The target was a glycosyl transferase family 1 domain-containing protein from Enterobacterales.

Target sequence: MLYLGRIHFTGQKNLKDLLDAASKLTTTWSLDILGDGEDYARCLAYADSLGIAQHITWHGWQDNSWDYIEKNIKEVTCLVLTSSMEGLPLVLLEAIARGIYCVSSDCVSGPSDIIKDGINGQLYETYNVDELVSILDAPDFCKTLPDQEIVKDSIHDFYEDAYMTNFKNILQQRKQGTL

Starting minibinder sequence: SSDDIMREILELVKSLMKVPKISGDDEAAIKFFEIFMEVFDEEDLKKLSDEDKESFDELMEMMQDAEDKEKKKQ

Predicted starting complex, target first:
């Protein structure tokens, strides 16, 4: 499993739910975390308290994250987001373009516009850790994932006028927000 | 901030251009960049750092090259 982004224990990125889900998995797994943030030490301590620290690799923040991933992480089964909220989760687009299946919370806003269930990823209800576990711990999850070419091809759906209009509206809102 | 989102979109477009192409992949990067140009005006672009302006200029050239290739395929 891969996580790429800012490190929040709870808050926007809510890594706590990913760590809680990982602690409940019964299948063989590993977790690679790229990023940094003020909650880094809290997330480390929490993972240790769950007894899962040995399955997690903390890579820190990387200037060229995808180049680093390709060189240093041999196999990425999926990317996981557990965010409580998103504006425009561009990491999902970047992963899909590379043929990486995404599992994301159905938070407000963006994941439901990007994820096509069972094609390029799956959505679970935000905060529903048991649903996330059911997805990740499903029998043959790694073997039943769509071919990388199918995941890559799904990026063509972002060219539809309705999606591009919504993307433009989100960008306009972000431009006006904190100015 | 708005300068953070400008950088993020420029990096997305660059990231999409680097991936091995499936039919229509140049179209994806072009579409995202076109929306960037519709949303952010010259006043916004003045807020970019020198490094981000260089990245923007590289993308302008890459988009022109991609458009030229699409015309030759037709």
């Amino acid at each position: 499993m891969l996580y790429l982004g800012r490190i929040h224990f709870t808050g926007q990125k809510n890594l706590k739910d990913l760590l809680d889900a990982a602690s409940k998995l019964t299948t063989t797994w590993s977790l690679d975390i790229l990023g940094d943030g003020e909650d880094y030490a809290r997330c480390l301590a929490y993972a240790d308290s769950l007894g899962i620290a040995q399955h997690i690799t903390w890579h820190g923040w990387q200037d060229n994250s995808w180049d680093y991933i390709e060189k240093n992480i041999k196999e990425v089964t999926c990317l996981v987001l557990t965010s409580s909220m998103e504006g425009l989760p561009l990491v999902l687009l970047e992963a899909i373009a590379r043929g990486i299946y995404c599992v994301s919370s159905d938070c407000v806003s963006g994941p439901s516009d990007i994820i096509k269930d069972g094609i390029n990823g799956q959505l679970y209800e935000t905060y529903n850790v048991d649903e996330l576990v059911s997805i990740l711990d499903a029998p043959d999850f790694c073997k039943t994932l769509p071919d990388q070419e199918i995941v890559k091809d799904s990026i063509h759906d972002f060219y539809e006028d309705a999606y591009m209009t919504n993307f433009k509206n989100i960008l306009q809102q972000r431009k006006q927000g904190t100015l | 901030s708005s300068d953070d989102i400008m950088r993020e979109i420029l990096e997305l477009v660059k990231s999409l251009m680097k991936v091995p192409k499936i039919s229509g992949d140049d179209e994806a990067a072009i579409k995202f960049f076109e929306i960037f140009m519709e949303v952010f005006d010259e006043e916004d672009l003045k807020k970019l750092s020198d490094e981000d302006k260089e990245s923007f200029d590289e993308l302008m050239e890459m988009m022109q090259d991609a458009e030229d290739k699409e015309k030759k395929k037709q």

All structures and binding outcomes described here were predicted by computation, and none was measured.

## Step 1: S2->D + D44->S

The starting design, which could not be placed reliably on the target, received S2->D + D44->S in its first and third helices. Predicted binding was weaker, and the pair was discarded. The variant's placement was also uncertain, leaving no contacts to explain the difference.

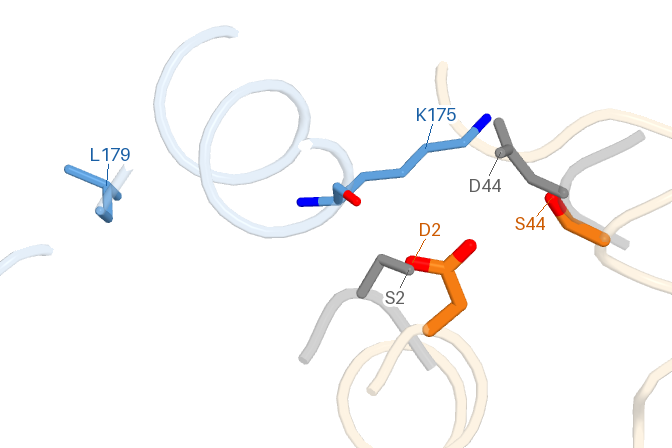
S2->D + D44->S near target K175 and L179, with old side chains in gray, new ones in orange and target residues in blue. Throughout, dashed lines are the polar contacts of just the one model drawn; the text follows the consensus of the predictions, so the two can differ.

## Step 2: I35->M + E38->R

I35->M + E38->R altered two second-helix residues with no established partners. The variant was less likely to bind, by the model, and was set aside. It too lacked a dependable placement, so neither the longer hydrophobic chain nor the charge reversal could be singled out.

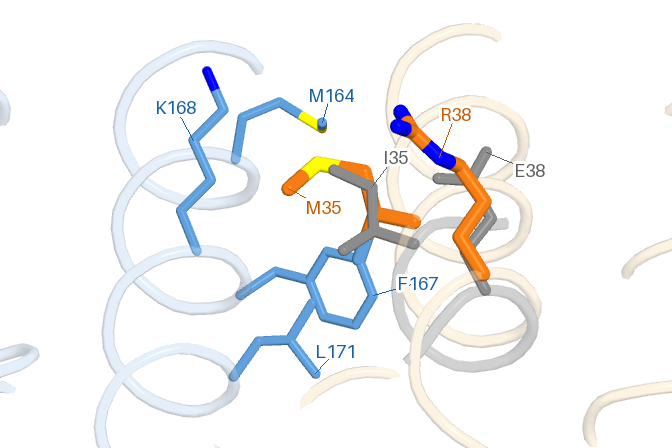
I35->M + E38->R near target M164, F167, K168 and L171, with the old binder overlaid on the new pose.

## Step 3: P20->F + I35->T

P20->F + I35->T changed the first and second helices, again at residues without defined contacts. Predicted affinity increased, and this became the best design so far. The binder now had a definite position, with F20 against target I155 and F158, and T35 against target F167 and K168. Phenylalanine plausibly supplied a hydrophobic anchor while removing a helix-breaking proline, although this step did not separate the two replacements.

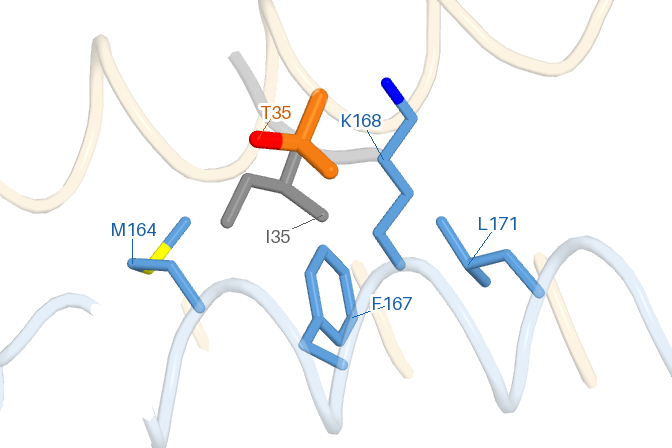
I35->T beside target M164, F167, K168 and L171.

## Step 4: A28->M + M37->R

In the second helix, A28->M + M37->R replaced an alanine touching target Y159 and a methionine without a consistent partner. Predicted binding was much stronger, and both were kept.

M28 reached target F158 and E160, while R37 made no lasting contact. Binder V13 and L16 gained target F167 and Y163, respectively, and binder K31 formed a salt bridge with target E160; binder L12 and D25 left target L90 and Y159. The longer side chain at 28 may have reseated the helices, but an indirect contribution from R37 remained possible.

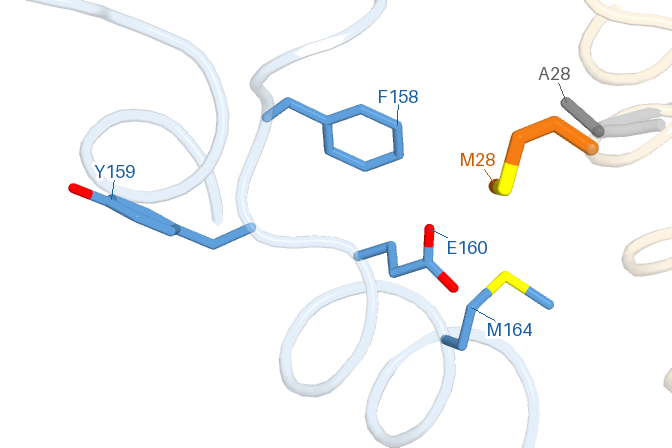
A28->M among target F158, Y159, E160 and M164.

## Step 5: L12->M

L12->M replaced a first-helix leucine lying against target L88 and F167. It was predicted to be tolerated, without clear benefit, and leucine stayed. Methionine kept target F167 and exchanged L88 for L90, apparently an even trade of hydrophobic contacts.

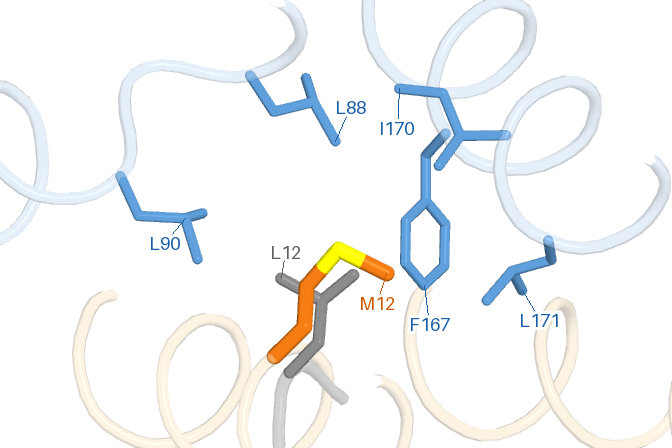
L12->M beside target L88, L90 and F167.

## Step 6: T35->I

T35->I restored the original residue where threonine touched target M164, F167 and K168. Predicted affinity decreased sharply, and the reversal was rejected. The binder no longer had a reliable placement. Both residues are beta-branched, so threonine's smaller size or its hydroxyl probably made the difference.

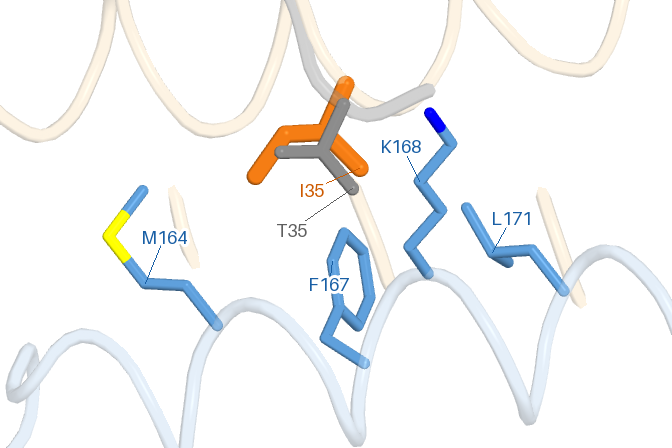
T35->I facing target M164, F167 and K168.

## Step 7: I5->T + V19->Y

I5->T + V19->Y affected the first helix, where I5 met target R174 and T178, and V19 met target L93 and E94. The pair was predicted to be severely damaging and was dropped. No trustworthy arrangement remained. Tyrosine may have crowded the target helix, or threonine may have weakened nonpolar packing at position 5.

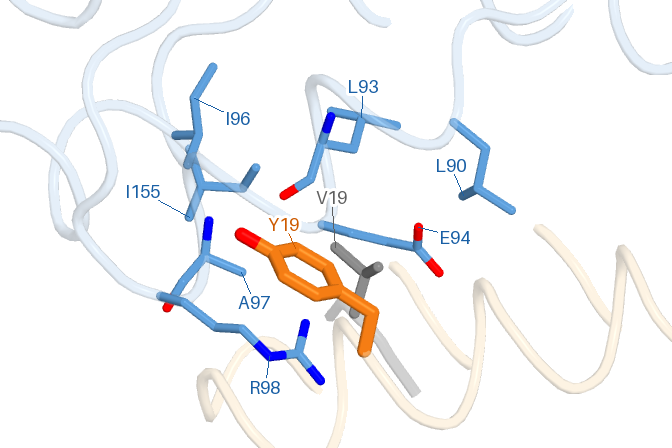
V19->Y near target L93, E94 and A97, with the variant overlaid on the earlier design's pose.

## Step 8: M28->I + F32->Y

Before M28->I + F32->Y, binder M28 contacted target F158 and E160, while F32, a helical turn away, lay against target Y163, M164 and F167. Predicted binding became weaker, and neither was retained. I28 touched only target Y159, and Y32 exchanged target Y163 for Y159. The contacts gained by binder V13, L16 and K31 in step 4 disappeared, suggesting that branching at 28 or the added hydroxyl shifted the helices.

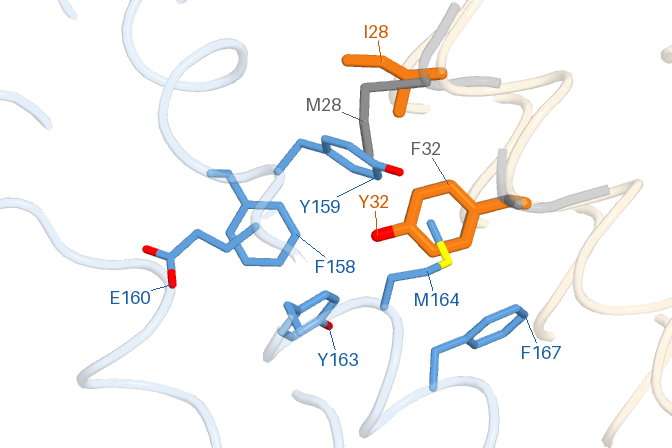
M28->I + F32->Y among target F158, Y159, Y163 and F167.

## Step 9: F20->K

F20->K replaced the ring that rested on target L93, I155 and F158. By the model, the variant was far less likely to bind, so F20 remained. The binder's position became uncertain, probably because a charged lysine could not substitute for phenylalanine in this hydrophobic patch.

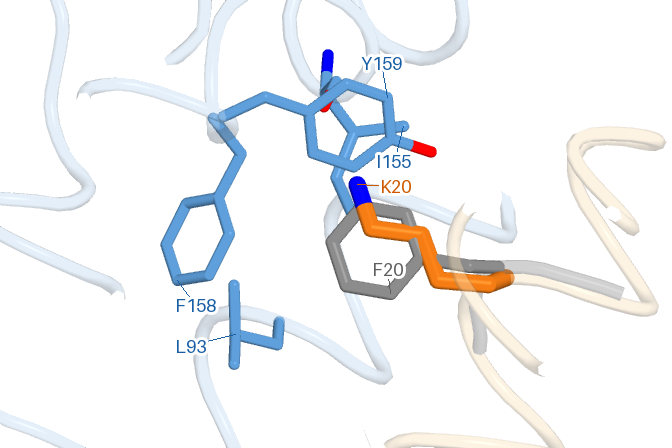
F20->K beside target L93, I155 and F158.

## Step 10: I9->T + S15->R

I9->T + S15->R changed the first helix, where I9 touched target L171 and R174, and S15 touched target L90. The combination was predicted to be advantageous and was carried forward. T9 hydrogen-bonded to target R174, which also gained a backbone hydrogen bond with binder E8. R15 kept target L90 and formed a salt bridge with E94. Either replacement, or both, may have helped by giving a charged target residue a polar partner.

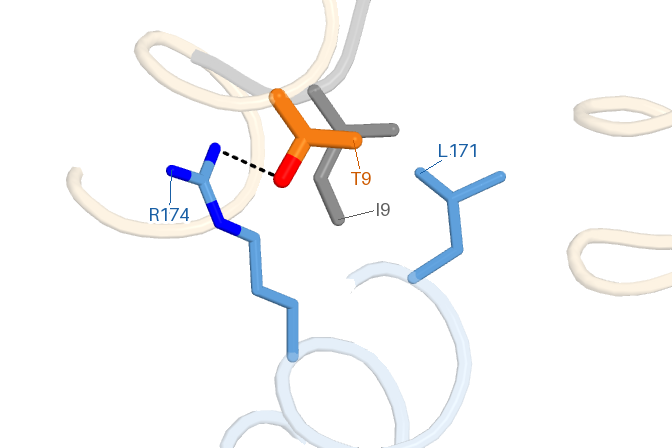
I9->T beside target L171 and R174.

## Step 11: I5->L + E38->R

I5->L + E38->R replaced an isoleucine touching target R174, G177 and T178, and a glutamate paired with target K168. Predicted affinity decreased, leaving the best design so far unchanged. L5 retained only target G177, R38 had no consistent partner, and binder M6, M28 and V39 also lost contacts. The broken salt bridge and reduced packing were both plausible causes.

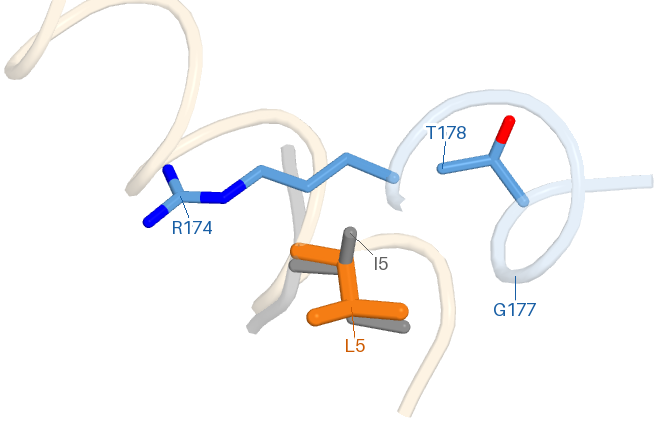
I5->L near target R174, G177 and T178.

## Step 12: E8->D + L12->A

E8->D + L12->A shortened two binder residues: E8 had a backbone hydrogen bond with target R174, and L12 touched target L88 and F167. The model found this variant less likely to bind, and it was discarded. D8 only grazed target R174, and A12 scarcely reached target L90 and R174. Lost hydrophobic coverage, the lost hydrogen bond, or both probably accounted for the decline.

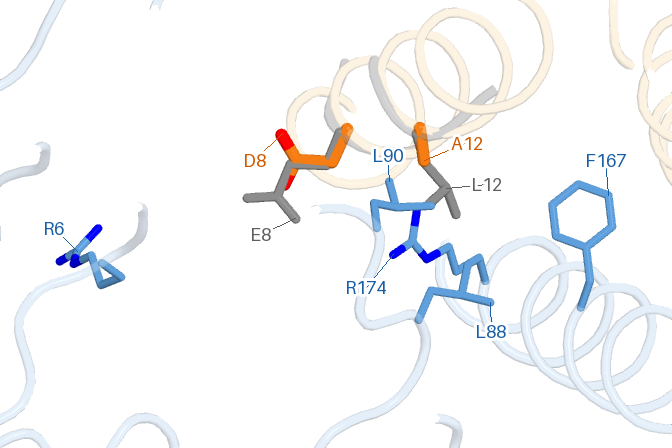
E8->D + L12->A near target L88, L90, F167 and R174.

## Step 13: D25->N

In the loop between the first two helices, D25->N replaced an aspartate that just brushed target H156. Predicted binding was stronger, making this the best design so far. N25 hydrogen-bonded to the backbone of target I155, H156 and F158. Binder L12, F20 and S23 gained packing contacts, although V19 lost target I155. Unlike aspartate, asparagine can donate side-chain hydrogen bonds as well as accept them, which likely suited this exposed backbone.

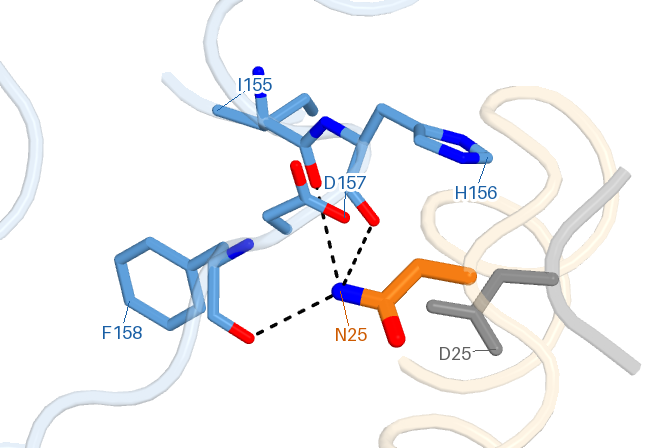
D25->N beside target I155, H156, D157 and F158.

## Step 14: S23->L + S55->R

S23->L + S55->R replaced a first-helix serine contacting target I155 and H156, and a fourth-helix serine without a regular partner. Predicted affinity was essentially unchanged, and both serines stayed. L23 preserved the backbone hydrogen bond with target H156 and added target A97 and K152, while R55 remained unengaged. Contacts lost by binder L12, V13 and F20 may have offset the extra packing.

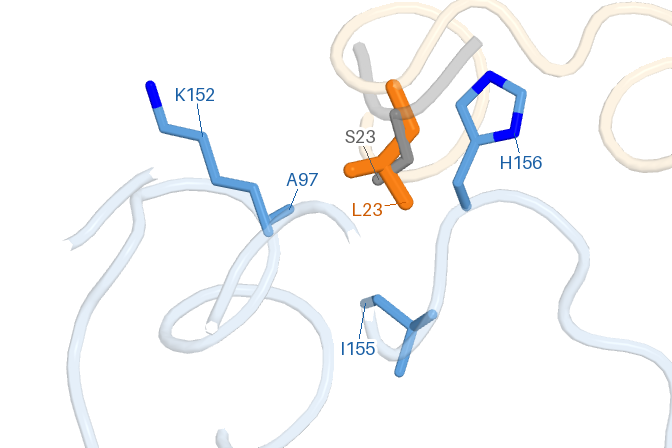
S23->L among target A97, K152, I155 and H156.

## Step 15: F20->P + I22->L

F20->P + I22->L changed the phenylalanine against target L93 and F158, and an isoleucine in glancing contact with target A97 and R98. Predicted binding was far weaker, and the pair was rejected. The binder could no longer be positioned reliably. As in step 9, losing the ring was the likely cause, though L22 was not tested alone.

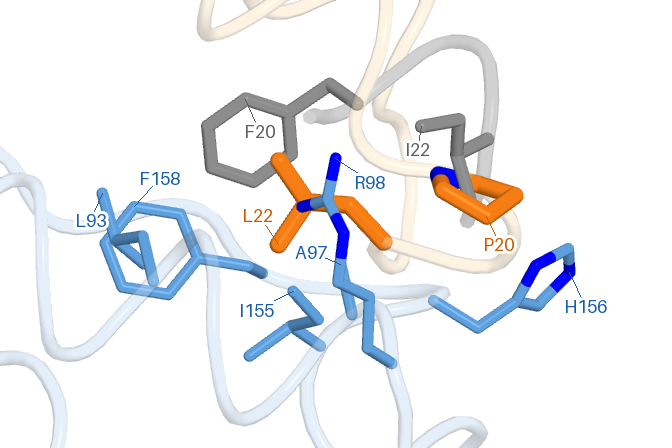
F20->P + I22->L near target L93, A97, R98 and F158, with the variant overlaid on the earlier design's pose.

## Step 16: S2->G + L12->M

S2->G + L12->M replaced a serine touching target T178 and the leucine now spanning target L88, L90 and F167. The pair was predicted to be tolerated but offered no clear gain and was not adopted. G2 made only faint contact, whereas M12 met target L90, F167, I170 and R174. Methionine again seemed an adequate substitute for leucine.

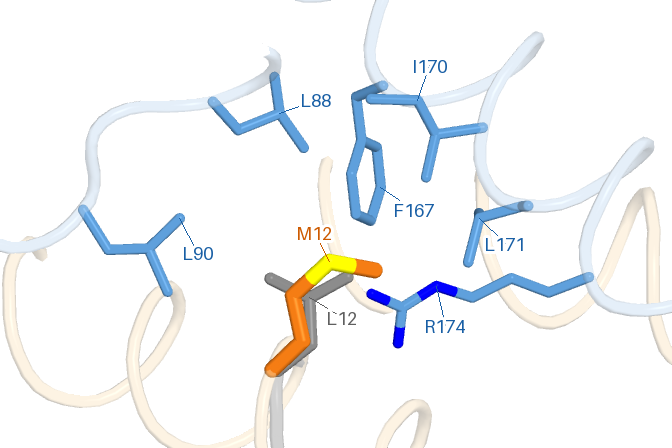
L12->M among target L88, L90, F167, I170 and R174.

## Step 17: N25->T + V39->Y

N25->T + V39->Y replaced the asparagine bonded to the target's backbone and a second-helix valine touching target K168, L171, Q172 and K175. Together they were predicted to be damaging, and neither was kept. T25 still touched target H156 but lacked asparagine's hydrogen bonds, while Y39 lost both packing and a backbone hydrogen bond with target K175. These losses probably outweighed contacts gained elsewhere.

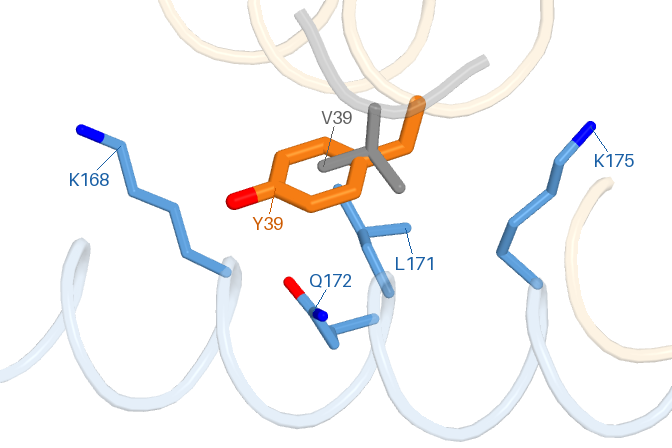
V39->Y beside target K168, L171, Q172 and K175.

## The final design and the target's preferences

The best design overall came from step 13 and carried I9->T + S15->R + P20->F + D25->N + A28->M + I35->T + M37->R. Its predicted binding was much stronger than that of the starting design, and its interface was modelled with confidence.

Final sequence: SSDDIMRETLELVKRLMKVFKISGNDEMAIKFFETFREVFDEEDLKKLSDEDKESFDELMEMMQDAEDKEKKKQ

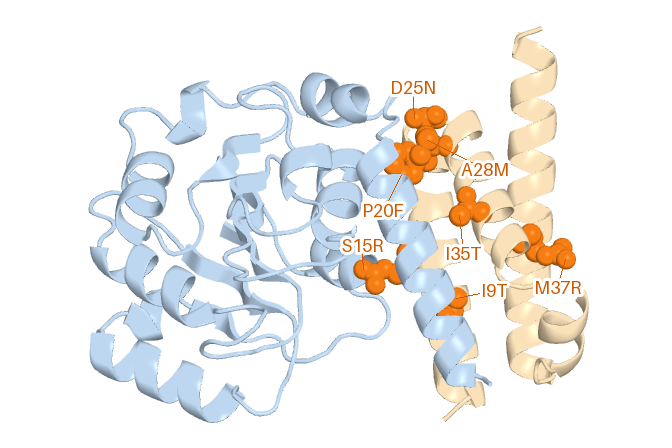
The final complex, with the target in pale blue, the binder in pale orange and side chains that differ from the start as orange spheres.

The predictions favored two binder helices covering a hydrophobic target surface. They placed phenylalanine at binder position 20 against target L93 and F158, leucine or methionine at 12 against target L90 and F167, and methionine at 28 against target F158, Y159 and M164. Binder L16 and F32 covered target Y163 and F167, and the smaller, polar threonine was strongly preferred to isoleucine at 35.

Around this core, the model favored polar partners, most clearly asparagine at binder position 25 for the target's backbone. Binder T9, R15 and E38 complemented target R174, E94 and K168, respectively, though each was changed only in combination. The predictions argued directly against lysine at binder position 20 and isoleucine at 35. Evidence from paired replacements also discouraged proline at 20, tyrosine at 19, 32 or 39, isoleucine at 28, threonine at 25, arginine at 38, shorter side chains at 8 and 12, and the loss of I5.